The target was Activator of Hsp90 ATPase homologue 1/2-like C-terminal domain-containing protein, from Planococcaceae.

Target sequence: MTAEITKNPTGYNATFNRYFEHSPEQVWAMLTDNRKIHRWFSGLQMEEEGELGHLSLEMGHGQKKEFPITEYKKGEVLAFEWGDDHVHFELAPEGQGTRVKMVETLPDITGQTPKDVAGWHVALDIMEAILDGHGIERTSEWERWYPEYKRLFESMGVDFA

Starting minibinder sequence: GKPKTKEEYEKGEKELKEFIENRLLELYEKLKKLKEEGSKYRVMTPMEFAIIKEQAFEKAKKAPIKEGKKLADEFIKELYEIYKKR

Computed backbone of the complex, before any changes:
Amino acid sequence: MTAEITKNPTGYNATFNRYFEHSPEQVWAMLTDNRKIHRWFSGLQMEEEGELGHLSLEMGHGQKKEFPITEYKKGEVLAFEWGDDHVHFELAPEGQGTRVKMVETLPDITGQTPKDVAGWHVALDIMEAILDGHGIERTSEWERWYPEYKRLFESMGVDFA
Amino acid sequence: GKPKTKEEYEKGEKELKEFIENRLLELYEKLKKLKEEGSKYRVMTPMEFAIIKEQAFEKAKKAPIKEGKKLADEFIKELYEIYKKR
């Protein structure tokens, strides 16, 4: 099931709503512990936790791109800048597991947006698979979901030709 | 020849990943320049960077390191041509 794409006053939101059958503490560690982050997102790391902290992405030639944290509530909320976009994770206990709500705020939808949003879809799938003790072949999973996101954004009138 | 050791595989993989990262940064910088010059589809997002890096590695990882670097480089060059057209 693809993310829900909604219009907002300054652009769009892509909203993912997932249930992981794992504790909020386990899910939070997937977002904040570098040993776990590296398993679902190679080259991304938490450099400093907290409201004044940031994440970074390795870019080659020893360069990094930094992503400031914009909202932080330990165990519950992690939000950060993501290039020109913004990413907001919210975790809540639900039954024996965790309700994971992730919203990407997109000031613009461009020809590259379906790749980015599909990438987050796959990242969430991998995160869940790791917690479940399963493996997912990342490239195959992305190739499965990218066409669905491309079709979704095309149905909204975005021209990729 | 003899089978490669774990250390030899890990060194080859690290070298290939570094090569890919460096070439992909070069593509990223070219796309930033095209965006600054008004091109329509010139921006690579952070997620896109990460995905393309993994795709290039998956295409190249089973080949010997020299051939793997060539395969990865060809993949990245094809992407540049796609981005440049759009």

All structures and binding effects described here were computed, and none has been tested by experiment.

The first candidate, Tyr28→Glu/Glu48→Arg, was predicted to bind more weakly than the starting design, its parent. In the binder's first helix, Tyr28 had rested against target Met59, whereas glutamate formed a salt bridge with target Lys65. In the second helix, Arg48 hydrogen-bonded to target Gln112 but replaced a salt bridge to target Lys115 with a pairing of like charges. Either the lost nonpolar contact or the repulsion could have been responsible.

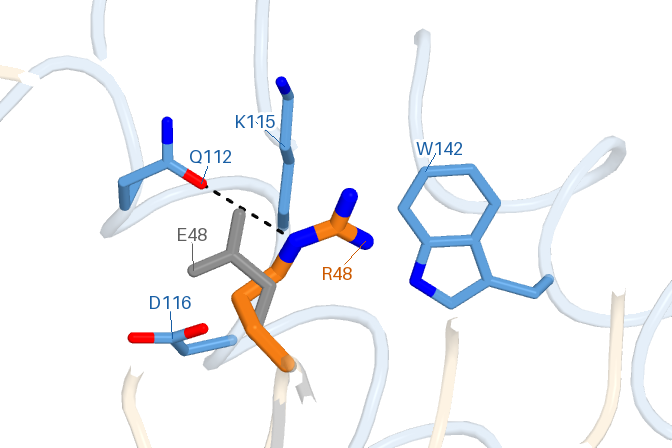
Glu48→Arg near target Gln112 and Lys115, with the old side chain in gray, the new one in orange and target residues in blue. In every panel, a dashed line is a polar contact in that particular model; the text counts only contacts that most of the models share.

Asn22→His/Thr45→Tyr was predicted to bind far more weakly. In the parent, Asn22 of the first helix hydrogen-bonded to the backbone of target His61, and Thr45, in the loop before the second helix, to target Asp116. The candidate could not be placed reliably on the target, so disruption of these bonds remained only a possible explanation.

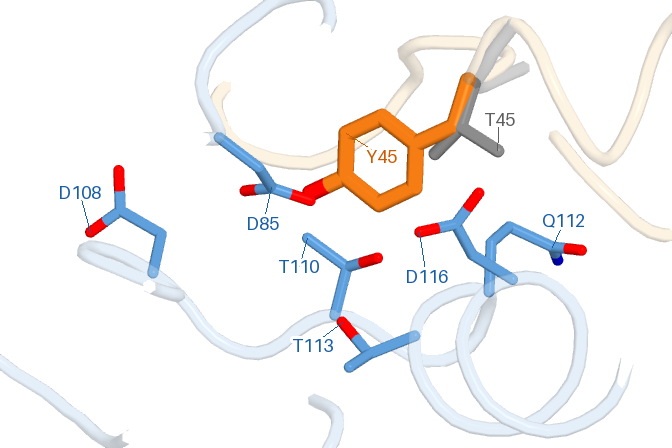
Thr45→Tyr with target Thr110, Gln112 and Asp116.

With Pro46→Ser/Met47→Leu, at the start of the second helix, predicted binding was also much weaker. Pro46 had lain against target Lys65, Phe67, Trp82 and Gly83, and Met47 among target Phe41, Trp82, Asp116, Gly119 and Trp120. No dependable complex emerged, but polar serine or branched leucine may have fitted this aromatic surface poorly.

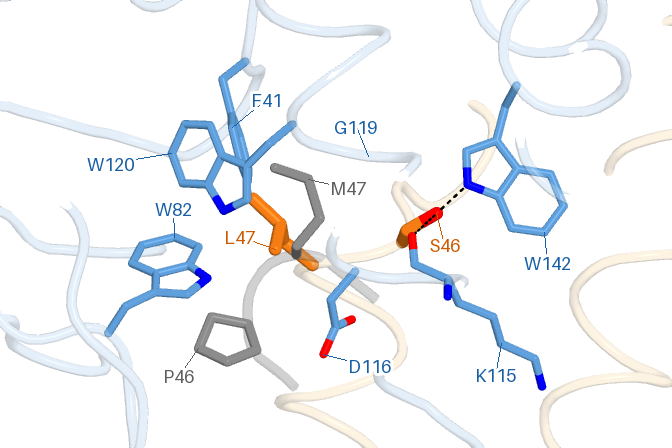
Pro46→Ser/Met47→Leu with target Phe41, Trp82 and Trp120.

The candidate carrying Tyr28→Phe/Thr45→Asp was expected to bind far more weakly, and its position on the target was uncertain. Phenylalanine preserved the ring of a residue that had met target Met59, while aspartate put a negative charge where threonine had bonded to target Asp116. Repulsion was a plausible cause, although the substitutions were not tested separately.

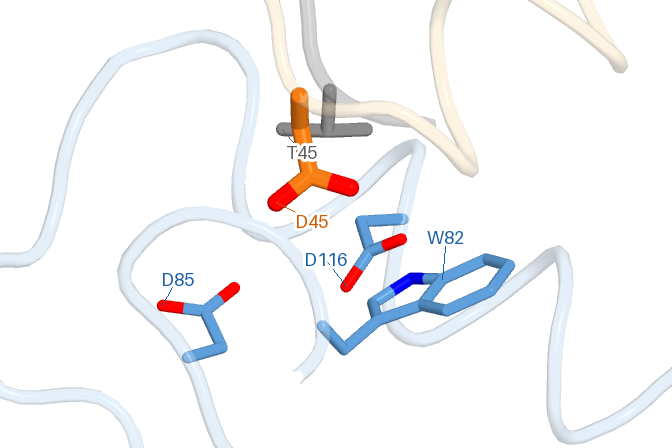
Thr45→Asp with target Trp82, Asp85 and Asp116.

The loop substitutions Tyr41→Lys/Arg42→Gln gave a candidate predicted to bind more tightly, and it became the parent. Neither original residue had touched the target consistently, nor did Lys41, but Gln42 settled against target Gln112. This meeting of neutral polar side chains may have helped, though a contribution from position 41 could not be excluded.

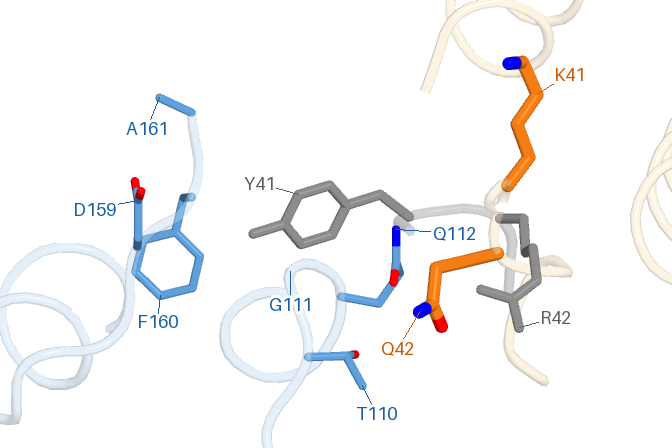
Tyr41→Lys/Arg42→Gln with target Thr110, Gly111 and Gln112.

Ile51→Leu, in the second helix, left predicted binding about the same, and the parent was kept. Both isomers lay against target Trp142, suggesting that its indole ring accepted an aliphatic partner with either pattern of branching.

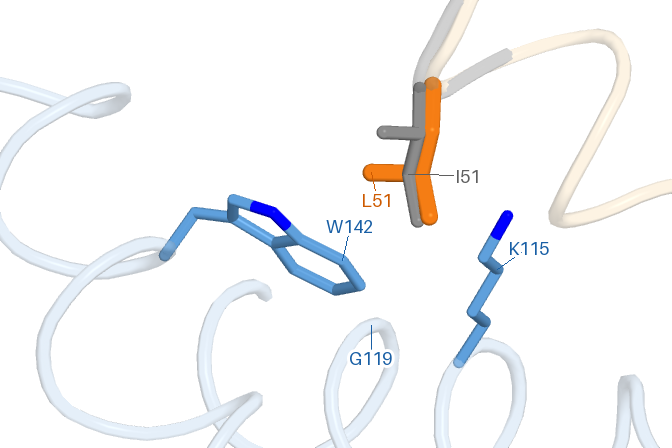
Ile51→Leu with target Lys115, Gly119 and Trp142.

Glu21→Arg/Pro46→Tyr was predicted to bind more weakly. In the first helix, Arg21 turned a like-charge pairing with target Glu58 into a salt bridge. Tyr46 kept proline's partners and also reached target Leu57 and Met59, while binder Glu48 lost touch with target Gln112. These mostly favorable-looking changes did not explain the result. One possibility was that proline, whose ring restrains the backbone, helped to shape the start of the helix.

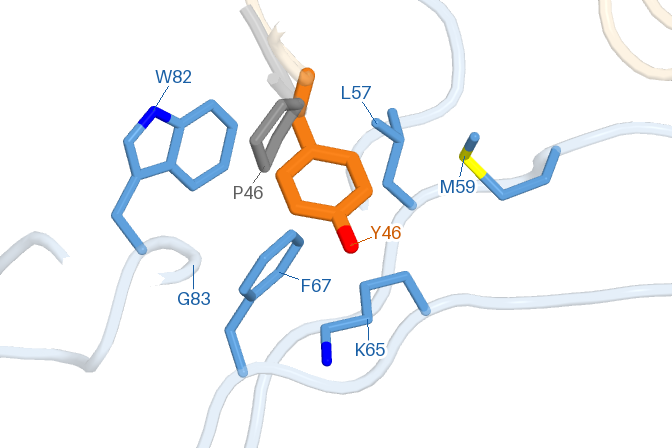
Pro46→Tyr with target Leu57, Met59, Phe67 and Trp82.

Shortening a loop side chain by Gln42→Asn made no appreciable difference to predicted binding and was not carried forward. Asparagine gave up the contact with target Gln112 and only grazed target Thr110. Glutamine's packing against Gln112 therefore seemed dispensable.

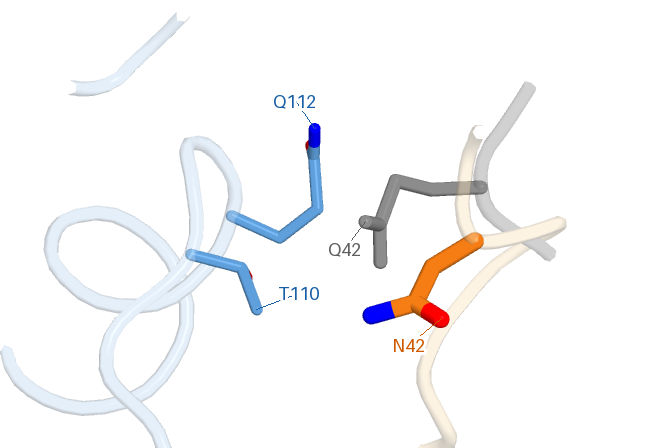
Gln42→Asn with target Thr110 and Gln112.

For Tyr28→Glu/Glu54→Asp, the prediction was weaker binding. Position 28 again exchanged contact with target Met59 for a salt bridge to target Lys65. In the second helix, Glu54 had leaned on target Arg138, but the shorter aspartate found no lasting partner. The binder shifted, gaining bonds to target Asp84 and losing the hydrogen bond from its Asn22 to target His61. The new polar contacts apparently did not repay the losses.

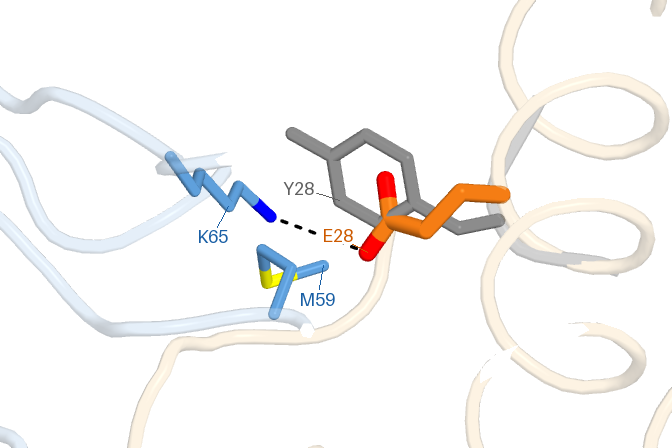
Tyr28→Glu near target Met59 and Lys65, with the parent superimposed on the candidate's pose.

Lys17→Met/Met47→Phe was predicted to bind far more weakly. Position 17, in the first helix, had no stable target contact before or after. Phe47 retained methionine's partners, reached target Ala123 and added a backbone hydrogen bond to target Asp116, while binder Pro46 parted from target Lys65. The contacts alone did not account for so large a decline. A rigid ring may have suited the pocket less well than flexible methionine, but its effect was not isolated.

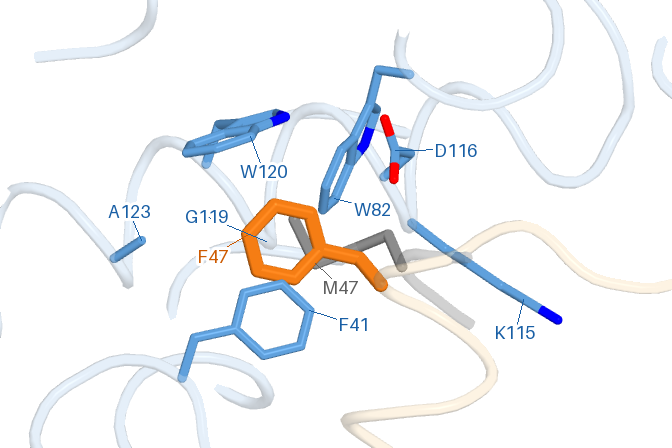
Met47→Phe among target Phe41, Trp82, Trp120 and Ala123.

The single substitution Ile51→Tyr weakened predicted binding. Tyrosine still met target Trp142, and the binder's loop gained bonds to target Asp108 and Asp84, although its Pro46 lost contact with target Lys65. Since leucine had been tolerated, the bulk or polarity of the phenol ring was a likely difficulty.

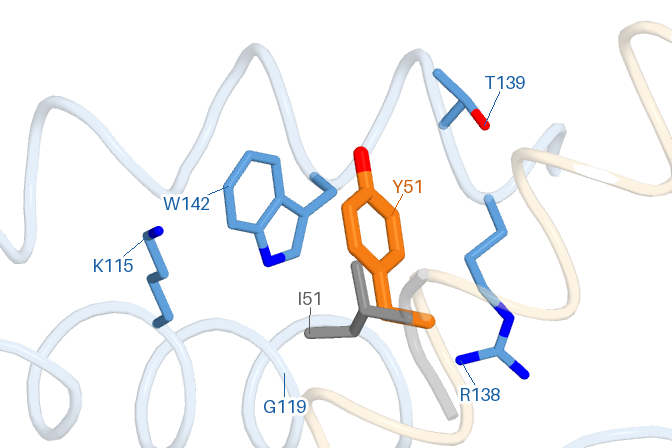
Ile51→Tyr with target Arg138, Thr139 and Trp142.

Introduced alone, Asn22→His gave a candidate expected to bind more weakly. Histidine stayed against target His61 but lacked asparagine's hydrogen bond to its backbone. The binder moved, making new bonds to target Asp84 as its Leu25 left target Gly60 and His61. The small amide thus appeared to help hold the first helix in place.

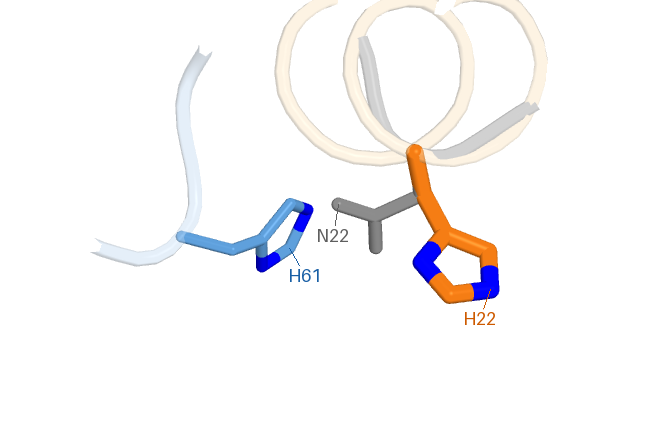
Asn22→His beside target His61, with the parent superimposed on the candidate's pose.

Leu25→Gly, in the first helix, was predicted to bind more tightly and became the new parent. Leucine had touched target Met59, Gly60, His61 and Gln63. Glycine merely brushed Met59, while binder Asn22 gained contact with target Gly60. Lost packing and glycine's low helix propensity would ordinarily be costs, so the reason was unclear, but removing the side chain may have let the helix sit more comfortably against the target.

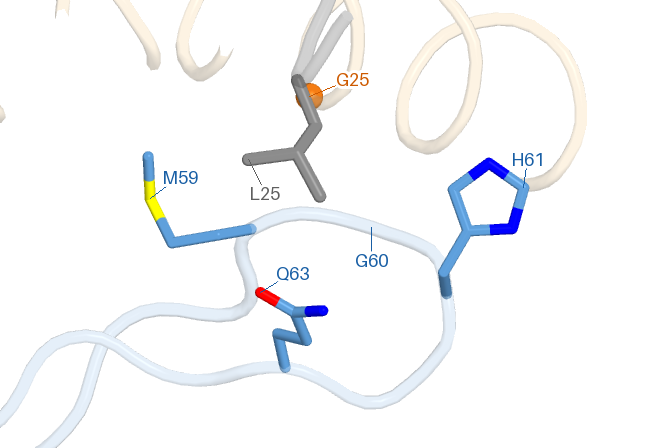
Leu25→Gly with target Met59, Gly60, His61 and Gln63.

On this parent, Tyr28→Glu by itself made predicted binding far weaker. Glutamate scarcely reached target Met59 and this time formed no salt bridge. The result suggested that the methionine needed a broad nonpolar partner, in keeping with the earlier candidates containing Glu28.

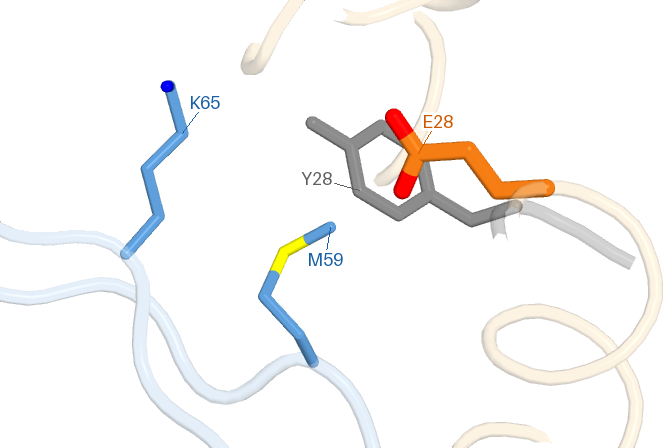
Tyr28→Glu with target Met59 and Lys65.

The candidate with Thr45→Ser/Ala50→Tyr was predicted to bind more tightly, and both substitutions passed into the parent. Serine preserved the hydrogen bond to target Asp116. In the second helix, Ala50 had touched only target Phe41. Tyrosine also reached target Ser42 and Trp142 and hydrogen-bonded to target Arg138 and the backbone of target Trp40. Binder Glu54 and Gln55 came against Trp142 as well. This wider network probably helped, although serine's share was unknown.

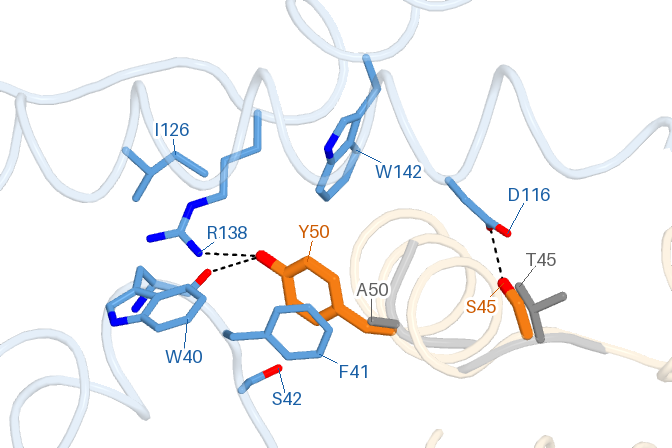
Thr45→Ser/Ala50→Tyr with target Trp40, Phe41, Asp116, Arg138 and Trp142.

Tyr50→Ser/Ile51→Leu was expected to bind about as tightly as the parent, which was retained. Ser50 lost the contacts with target Trp40, Ser42 and Trp142, yet still touched target Phe41 and hydrogen-bonded to target Arg138. Leu51 lay against both Trp142 and Arg138. A hydroxyl at position 50 may therefore have mattered more than the ring, unless leucine compensated for its loss.

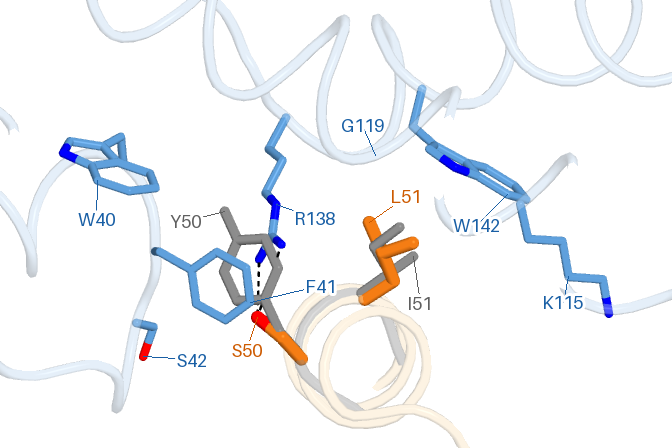
Tyr50→Ser/Ile51→Leu with target Phe41, Arg138 and Trp142.

With Tyr50→Pro, the binder was predicted to bind far more weakly. Of tyrosine's partners, proline kept only target Phe41, and the first helix's contacts around target His61 were rearranged. Proline has neither a hydroxyl nor a backbone amide hydrogen, so besides losing the bond to target Arg138, it probably distorted the second helix.

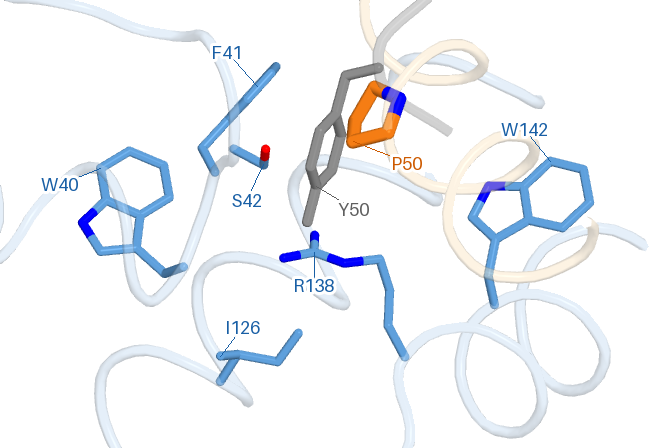
Tyr50→Pro with target Trp40, Phe41, Ser42 and Arg138.

The best design overall carried Tyr41→Lys/Arg42→Gln, Leu25→Gly and Thr45→Ser/Ala50→Tyr. Its interface was modeled with confidence, and it was predicted to bind far more tightly than the starting design.

Final sequence: GKPKTKEEYEKGEKELKEFIENRLGELYEKLKKLKEEGSKKQVMSPMEFYIIKEQAFEKAKKAPIKEGKKLADEFIKELYEIYKKR

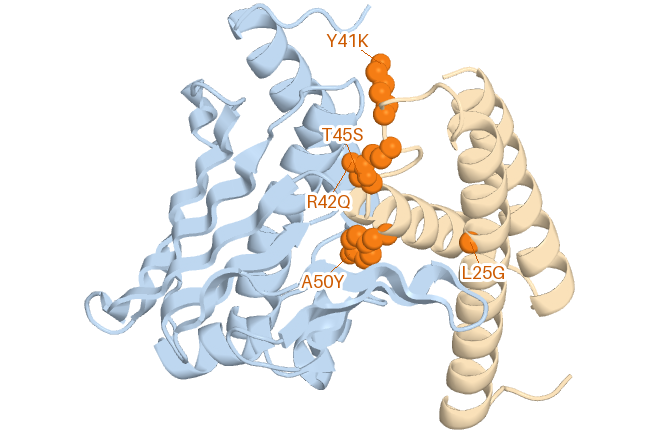
The final complex, with the target in pale blue, the binder in pale orange and side chains that differ from the start as orange spheres.

Against this target, the predictions favored a nonpolar core on the binder's second helix: Pro46 against target Phe67 and Trp82, flexible Met47 among target Phe41, Trp82 and Trp120, and isoleucine or leucine at position 51 against target Trp142. Aromatic Tyr28 and the unvaried Phe49 of the binder covered target Met59, and glycine was preferred to leucine at nearby position 25. Around this core they favored hydrogen-bonding side chains: asparagine at 22 for the backbone of target His61, serine or threonine at 45 for target Asp116, and a hydroxyl-bearing residue at 50 for target Arg138. The binder's loop fared best with Lys41 alongside an amide at 42.

The predictions argued most directly against glutamate at binder position 28, histidine at 22, proline at 50 and tyrosine at 51. Paired substitutions gave less certain grounds for avoiding bulk or negative charge at 45, replacement of Pro46 or Met47, a shorter acid at 54, and positive charge at 48 beside target Lys115.